# Side-chain changes in a minibinder against a Fictibacillus kinase

The target was a Fictibacillus protein annotated as a kinase, possibly a single domain of it. The site was a patch of strands, loops and a short helical segment, contacted by two helices of a 67-residue binder.

Target sequence: MTEHKKLVLASYKTGQYIGEAEDERNQMVLFKVLAVVSHPWQGDLHNPKQADVPFFQERRALSYGERTWVPIHTIKEYGEKPPEYKESLRTALSNYINKLKEDNSDWAKRSLECLYQLEKDYKFD

Starting binder: GPSEEEEDRLLELAVQFFNRVYKEMEENGASEEALARFEFFFLDLLDRYFKGDITLEEFIRRFLKLI

Predicted starting complex, target first:
């Protein structure tokens, strides 16, 4: 009962998350998502900042309680109580949308289209 | 082909190498974008390997092209 799972801040596929470090193997940590800090980038990362690509990837944030392996050097200790997941996701998405609204590039416009669709898919209301 | 123990060791070495390169990139002042893209491509390959879409050999071959 007294085993304390360590809270960590981790990057995963351009998103940033707060979660629990549950295991360590092969220089990776098994990470369980509790909250979102920054929303994943949209589009084709092989062609960064380009709108005219064969497939402009829509990319969801990791879900609450989702587990994934992350390399140990990409994590940091987190010393606070995590925010509530749905609120954290809403905030991270809103911040990224607002940032992209200031960018008039075609890439930013396509990214916003992805994020507005994700906003509907996440069903905040 | 390689035993389960050999594959596990090769995977560990690949992750160790990723961690070393990532750390060197940070220390050399790589941008947040460069770090995020490098991590993304490594993790995408790792997912494909875990799902069985590519072999460990193909994973290593593609990872070495990232560096």

All structures and binding effects here are computed estimates, unconfirmed by experiment. Each candidate was compared with the working design, the best up to that point. Changed residues belong to the binder, and the partners they contact belong to the target.

## 1. Positions 33, 43 and 44

This candidate had isoleucine in place of both Glu33 and Leu43, and tryptophan in place of Asp44, all in the second helix. Glu33 had touched target Trp41, Leu43 had rested against Tyr12, Lys13 and Pro71, and Asp44 had formed a salt bridge with Lys13.

Our model estimated that the changes diminished binding. Both isoleucines kept the old partners, but Trp44 only grazed Lys13, so the lost charge pair was a plausible cause.

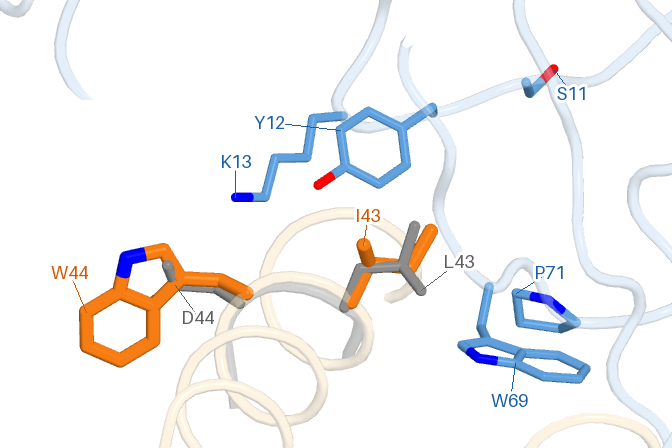
Isoleucine 43 and tryptophan 44 near target Tyr12, Lys13 and Pro71, with old side chains gray, new ones orange and target residues blue. Here and below, any dashes link polar atoms that lie close in one sampled model; the text counts only contacts that most of the models share.

## 2. Positions 39 and 42

Glutamine in place of Glu39, which touched target Ser11, accompanied glutamate in place of Phe42, which touched Pro71.

Predicted binding was judged about equivalent. Gln39 hydrogen-bonded to the backbone of Ser11 and Lys13, and Glu42 still met Pro71. Losses along the first helix may have offset the new bonds.

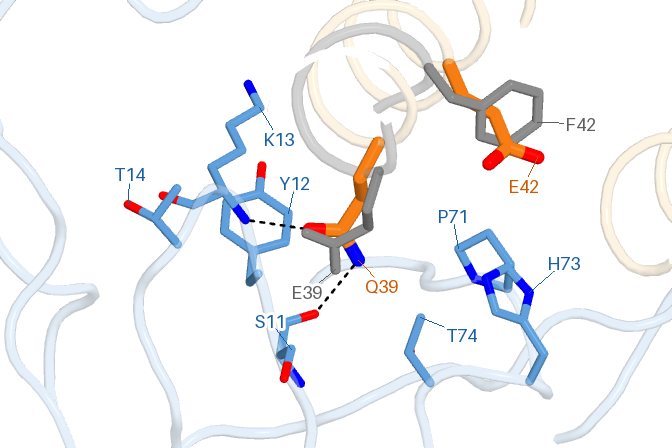
Glutamine 39 and glutamate 42 near target Ser11, Lys13 and Pro71.

## 3. Positions 33, 40 and 43

The changes were aspartate in place of Glu33, isoleucine in place of Phe40 and proline in place of Leu43. Besides the contacts described at 33 and 43, Phe40 had lain against target Lys13, Thr14, Leu45 and Arg59.

The computed verdict was much worse binding, and no reliable complex emerged. Proline may have disrupted the helix, and isoleucine could not supply the broad face of a ring.

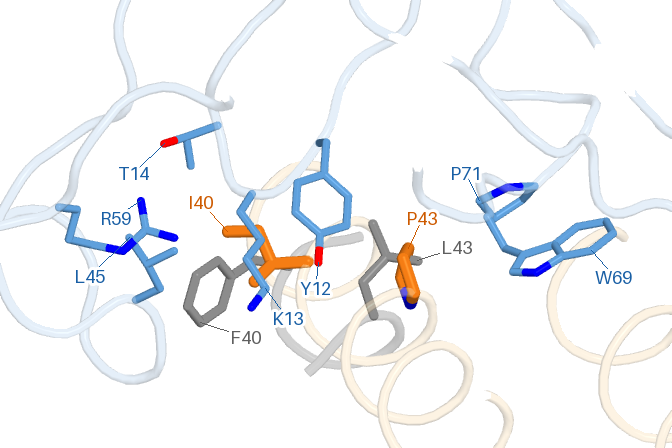
Isoleucine 40 and proline 43 with target Lys13, Leu45, Arg59 and Pro71.

## 4. Positions 12 and 42

Alanine stood in place of Glu12, a first-helix neighbor of target Asn26, and methionine in place of Phe42, beside Pro71.

The variant was predicted to be about as able to bind. Ala12 still reached Asn26, while Met42 made no lasting contact, suggesting that neither original side chain was essential.

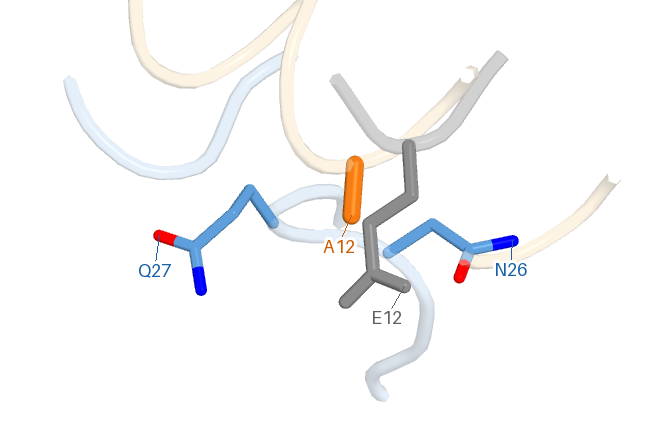
Alanine 12 beside target Asn26 and Gln27.

## 5. Positions 36, 39 and 40

This candidate had glutamine in place of Ala36, which touched target Trp41, serine in place of Glu39, beside Ser11, and aspartate in place of Phe40, beside Lys13 and Leu45.

In the model, it bound far less readily. Gln36 and Ser39 made only glancing contacts. Asp40 hydrogen-bonded to the backbone of Lys13 and Thr14, but a small charged group was probably a poor substitute for a ring against Leu45.

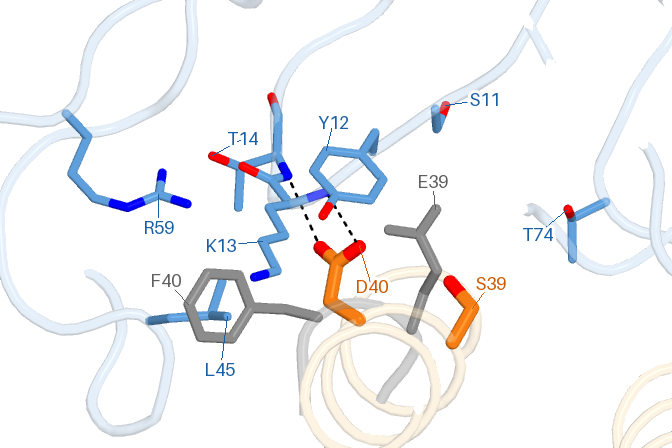
Aspartate 40 and serine 39 near target Lys13, Thr14 and Leu45.

## 6. Positions 40 and 47

Leucine in place of the broadly packed Phe40 came with tryptophan in place of Asp47, which had hydrogen-bonded to target Tyr12 and paired with Lys13.

Our model estimated sharply diminished binding and could not place the binder with confidence. Losing either the ring or the carboxylate could have been responsible.

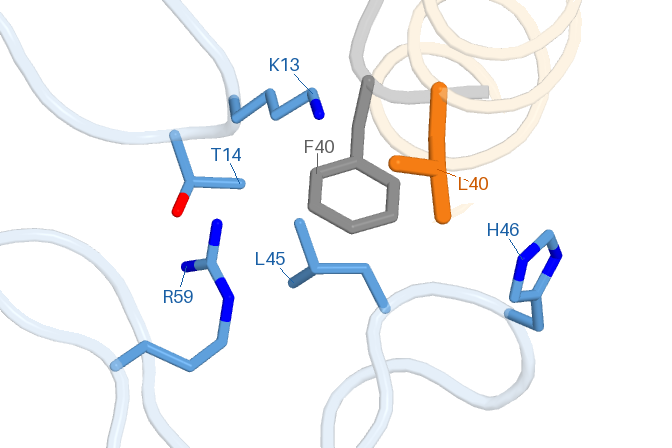
Leucine 40 with target Lys13, Leu45 and Arg59.

## 7. Positions 44, 47 and 50

Glutamate was put in place of both Asp44 and Asp47, the partners of target Lys13, and tryptophan in place of Phe50, which had only brushed Met28 and Trp69.

Predicted binding was judged better, and this became the working design. Both glutamates kept their salt bridges, Glu44 also lay along Lys13, and Glu47 both packed against and hydrogen-bonded to Tyr12. Trp50 reached Trp69. Longer side chains apparently added contact while preserving charge, although no single change could be credited.

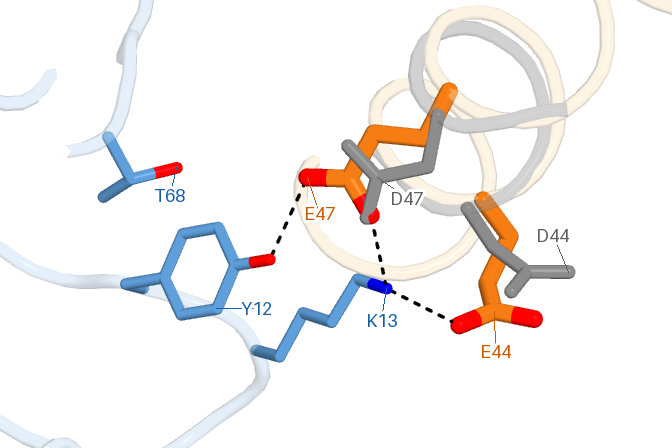
Glutamates 44 and 47 beside target Tyr12 and Lys13.

## 8. Positions 50 and 67

Tyrosine in place of Trp50, the partner of target Trp69, accompanied leucine in place of Ile67, a terminal residue without steady target contact.

The computed verdict was much worse binding. Neither new residue engaged the target. Lost packing against Trp69 was the likelier cause, though an indirect effect of Leu67 remained possible.

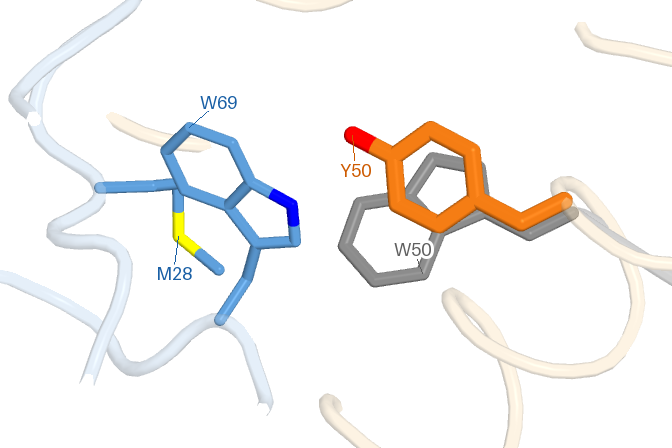
Tyrosine 50 with target Met28 and Trp69.

## 9. Positions 36 and 44

The changes were glycine in place of Ala36, against target Trp41, and arginine in place of Glu44, paired with Lys13.

The variant was predicted to be less able to bind. Arg44 hydrogen-bonded to His46, but the salt bridge was gone and a positive charge now sat near Lys13. Glycine scarcely reached Trp41 and may also have loosened the helix.

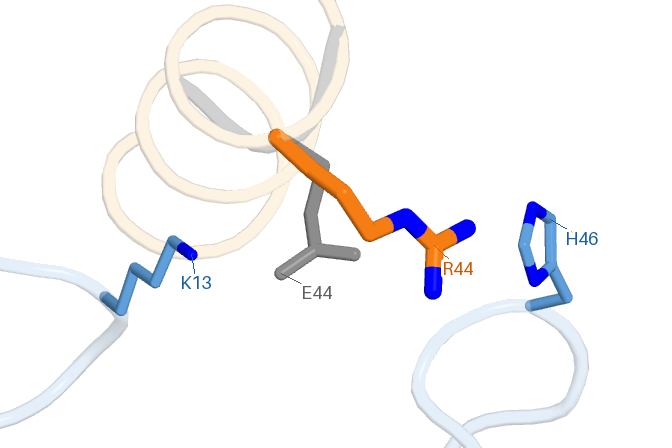
Arginine 44 with target Lys13 and His46.

## 10. Positions 19, 33 and 39

This candidate had tryptophan in place of Asn19 and tyrosine in place of both Glu33 and Glu39. Asn19, in the first helix, had hydrogen-bonded to the target backbone at Gln27 and His73. Glu33 had touched Trp41, and Glu39 had met Ser11 and Thr74.

In the model, it bound less readily. All three rings found packing partners, but the backbone bonds at 19 vanished, and binder Phe18 and Tyr22 lost contact with Thr74. The added bulk may have displaced the first helix.

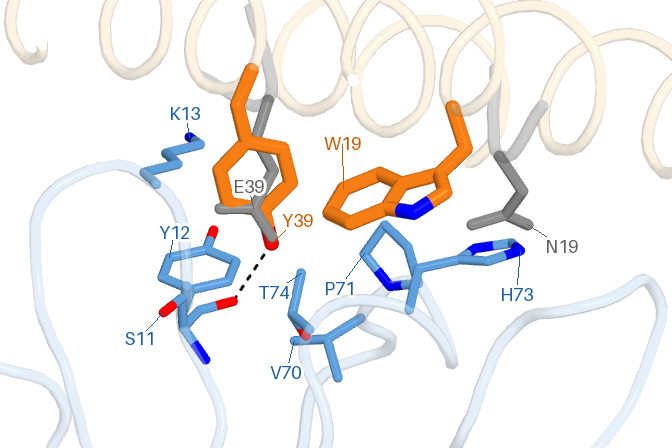
Tyrosine 39 and tryptophan 19 near target Ser11, Pro71, His73 and Thr74.

## 11. Positions 8 and 39

Glutamate in place of Asp8, by then without a steady partner, came with asparagine in place of Glu39, which touched target Ser11 and hydrogen-bonded to Thr74.

Our model estimated that the pair boosted binding, and it was carried forward. Glu8 hydrogen-bonded to Asn26, and Asn39 to the backbone of Ser11 and Lys13. The short amide seemed well suited there, but glutamine had made similar bonds in candidate 2 without a net gain, so these bonds alone might not explain the result.

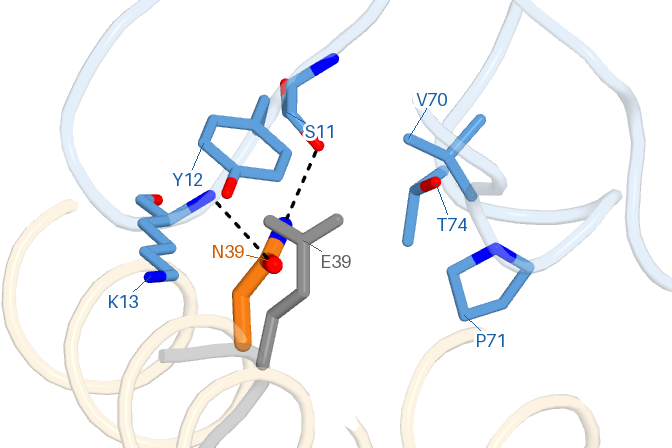
Asparagine 39 beside target Ser11, Tyr12 and Lys13.

## 12. Positions 37, 40 and 47

The changes were asparagine in place of Arg37, tryptophan in place of Phe40 and methionine in place of Glu47. Arg37 had hydrogen-bonded to the backbone of target Leu45, Phe40 had packed against Lys13, Leu45 and Arg59, and Glu47 had held Tyr12 and Lys13.

Predicted binding was judged far worse, with no dependable pose. Removing polar anchors at both 37 and 47 may have been responsible.

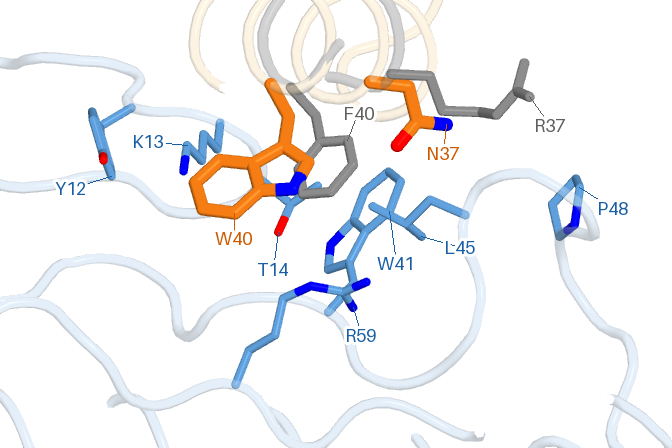
Tryptophan 40 and asparagine 37 near target Lys13, Leu45 and Arg59, with the variant laid onto the earlier design's pose.

## 13. Positions 32, 42 and 43

Arginine stood in place of Glu32, which grazed target Trp41, tyrosine in place of Phe42, beside Pro71, and glycine in place of Leu43, against Tyr12, Lys13 and Pro71.

The computed verdict was much worse binding. Arg32 hydrogen-bonded to target Gln16 and Ser38, and Tyr42 retained Pro71. Glycine, however, gave up nearly all the packing at 43, probably leaving a central gap.

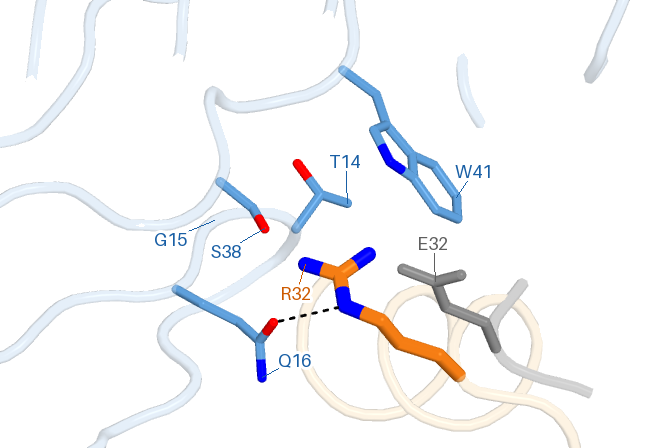
Arginine 32 near target Gln16, Ser38 and Trp41.

## 14. Positions 12, 39 and 47

This candidate had lysine in place of Glu12, beside target Asn26, histidine in place of the backbone-bonded Asn39, and arginine in place of Glu47, the partner of Tyr12 and Lys13.

It was predicted to be far less able to bind, and its placement was uncertain. Charge reversal beside Lys13 was a likely contributor.

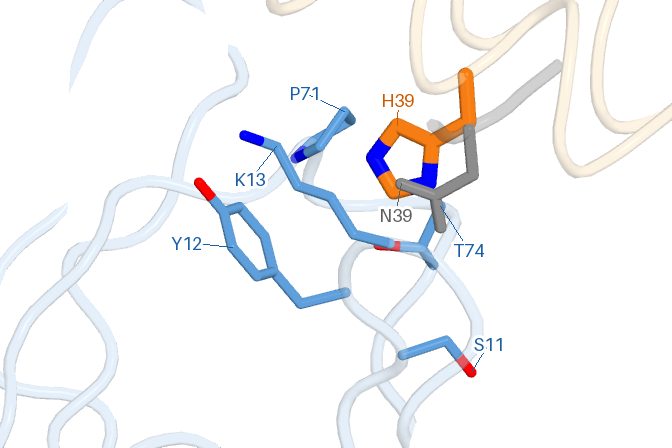
Histidine 39 with target Ser11, Tyr12 and Lys13.

## 15. Positions 16 and 40

Glutamate in place of Gln16, against target Gln27, accompanied tryptophan in place of Phe40, against Lys13, Leu45 and Arg59.

In the model, the variant bound about as before and was not adopted. Glu16 retained Gln27, while Trp40 kept Lys13 and Leu45 and exchanged Arg59 for His46. A larger ring thus seemed tolerated, pointing to the changes at 37 or 47 as the problem in candidate 12.

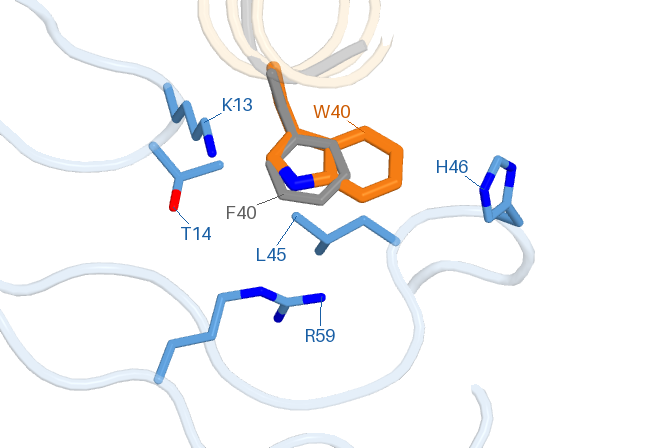
Tryptophan 40 near target Lys13, Leu45 and His46.

## 16. Positions 19, 39 and 41

The changes were phenylalanine in place of Asn19, leucine in place of Asn39 and valine in place of Phe41. Both asparagines had hydrogen-bonded to target backbone, and Phe41 had covered Leu45 and His46.

Our model estimated greatly diminished binding. Phe19 packed against Pro71, His73 and Thr74, but Leu39 and Val41 hardly reached the target. Nonpolar side chains could not replace the backbone bonds, which probably compounded the lost packing at 41.

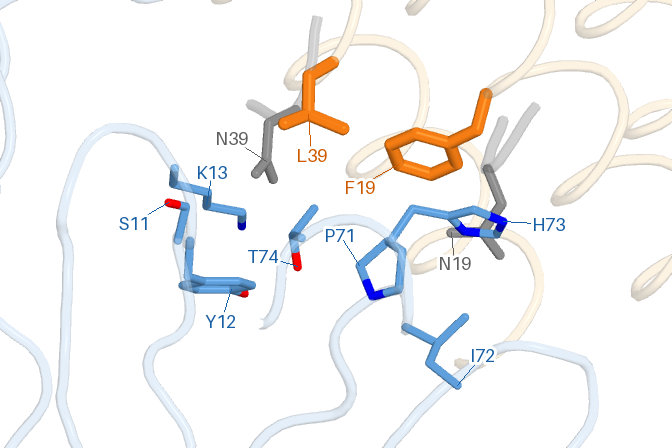
Phenylalanine 19 and leucine 39 with target Ser11, Lys13, His73 and Thr74.

## 17. Positions 15, 16 and 47

This candidate had histidine in place of Val15, asparagine in place of Gln16 and valine in place of Glu47. Val15 had touched target Gln27 and Met28, Gln16 had touched Gln27, and Glu47 had held Tyr12 and Lys13.

Predicted binding was judged far worse. The binder shifted, His15 traded Met28 for His73, and Asn16 and Val47 lacked steady partners. Every candidate without an acid at 47 had fared much worse, implicating that loss, although it was never tested alone.

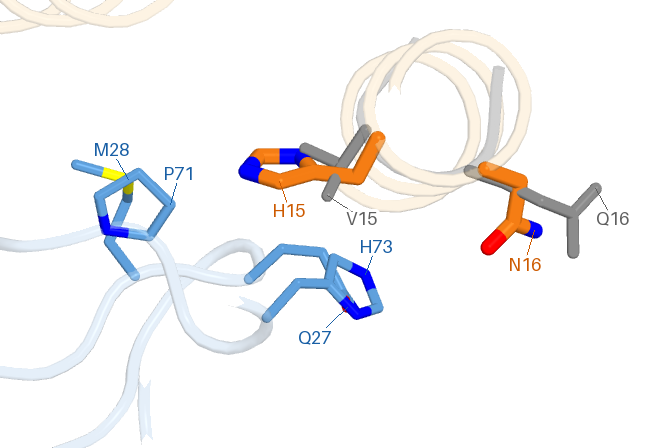
Histidine 15 and asparagine 16 near target Gln27, Met28 and His73, with the old binder laid onto the new pose.

## The resulting design and the target's preferences

Candidate 11 was the best overall, with a confidently modelled interface and far better predicted binding than the starting binder. It carried Glu8, Asn39, Glu44, Glu47 and Trp50.

Final binder: GPSEEEEERLLELAVQFFNRVYKEMEENGASEEALARFNFFFLELLERYWKGDITLEEFIRRFLKLI

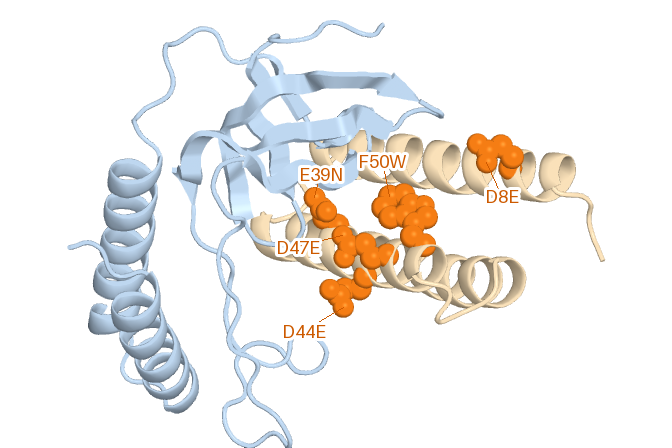
The whole final complex, with the target pale blue, the binder pale orange and side chains that differ from the start as orange spheres.

Because changes came in groups, preferences at single positions remained inferences. The predictions favored a binder built around target Lys13, with glutamates at 44 and 47 for salt bridges, an aromatic ring at 40 and leucine at 43. They also favored asparagines at 19 and 39 to bond with target backbone, and tryptophan at 50 against Met28 and Trp69. Glu8 reached target Asn26, while Arg37 and Phe41 held the loop around Leu45. Binder positions 12, 16 and 42 appeared more tolerant.

The predictions disfavored removing or reversing the negative charges near Lys13, a nonaromatic residue at 40, glycine or proline within the second helix, and bulky or nonpolar replacements for the two asparagines.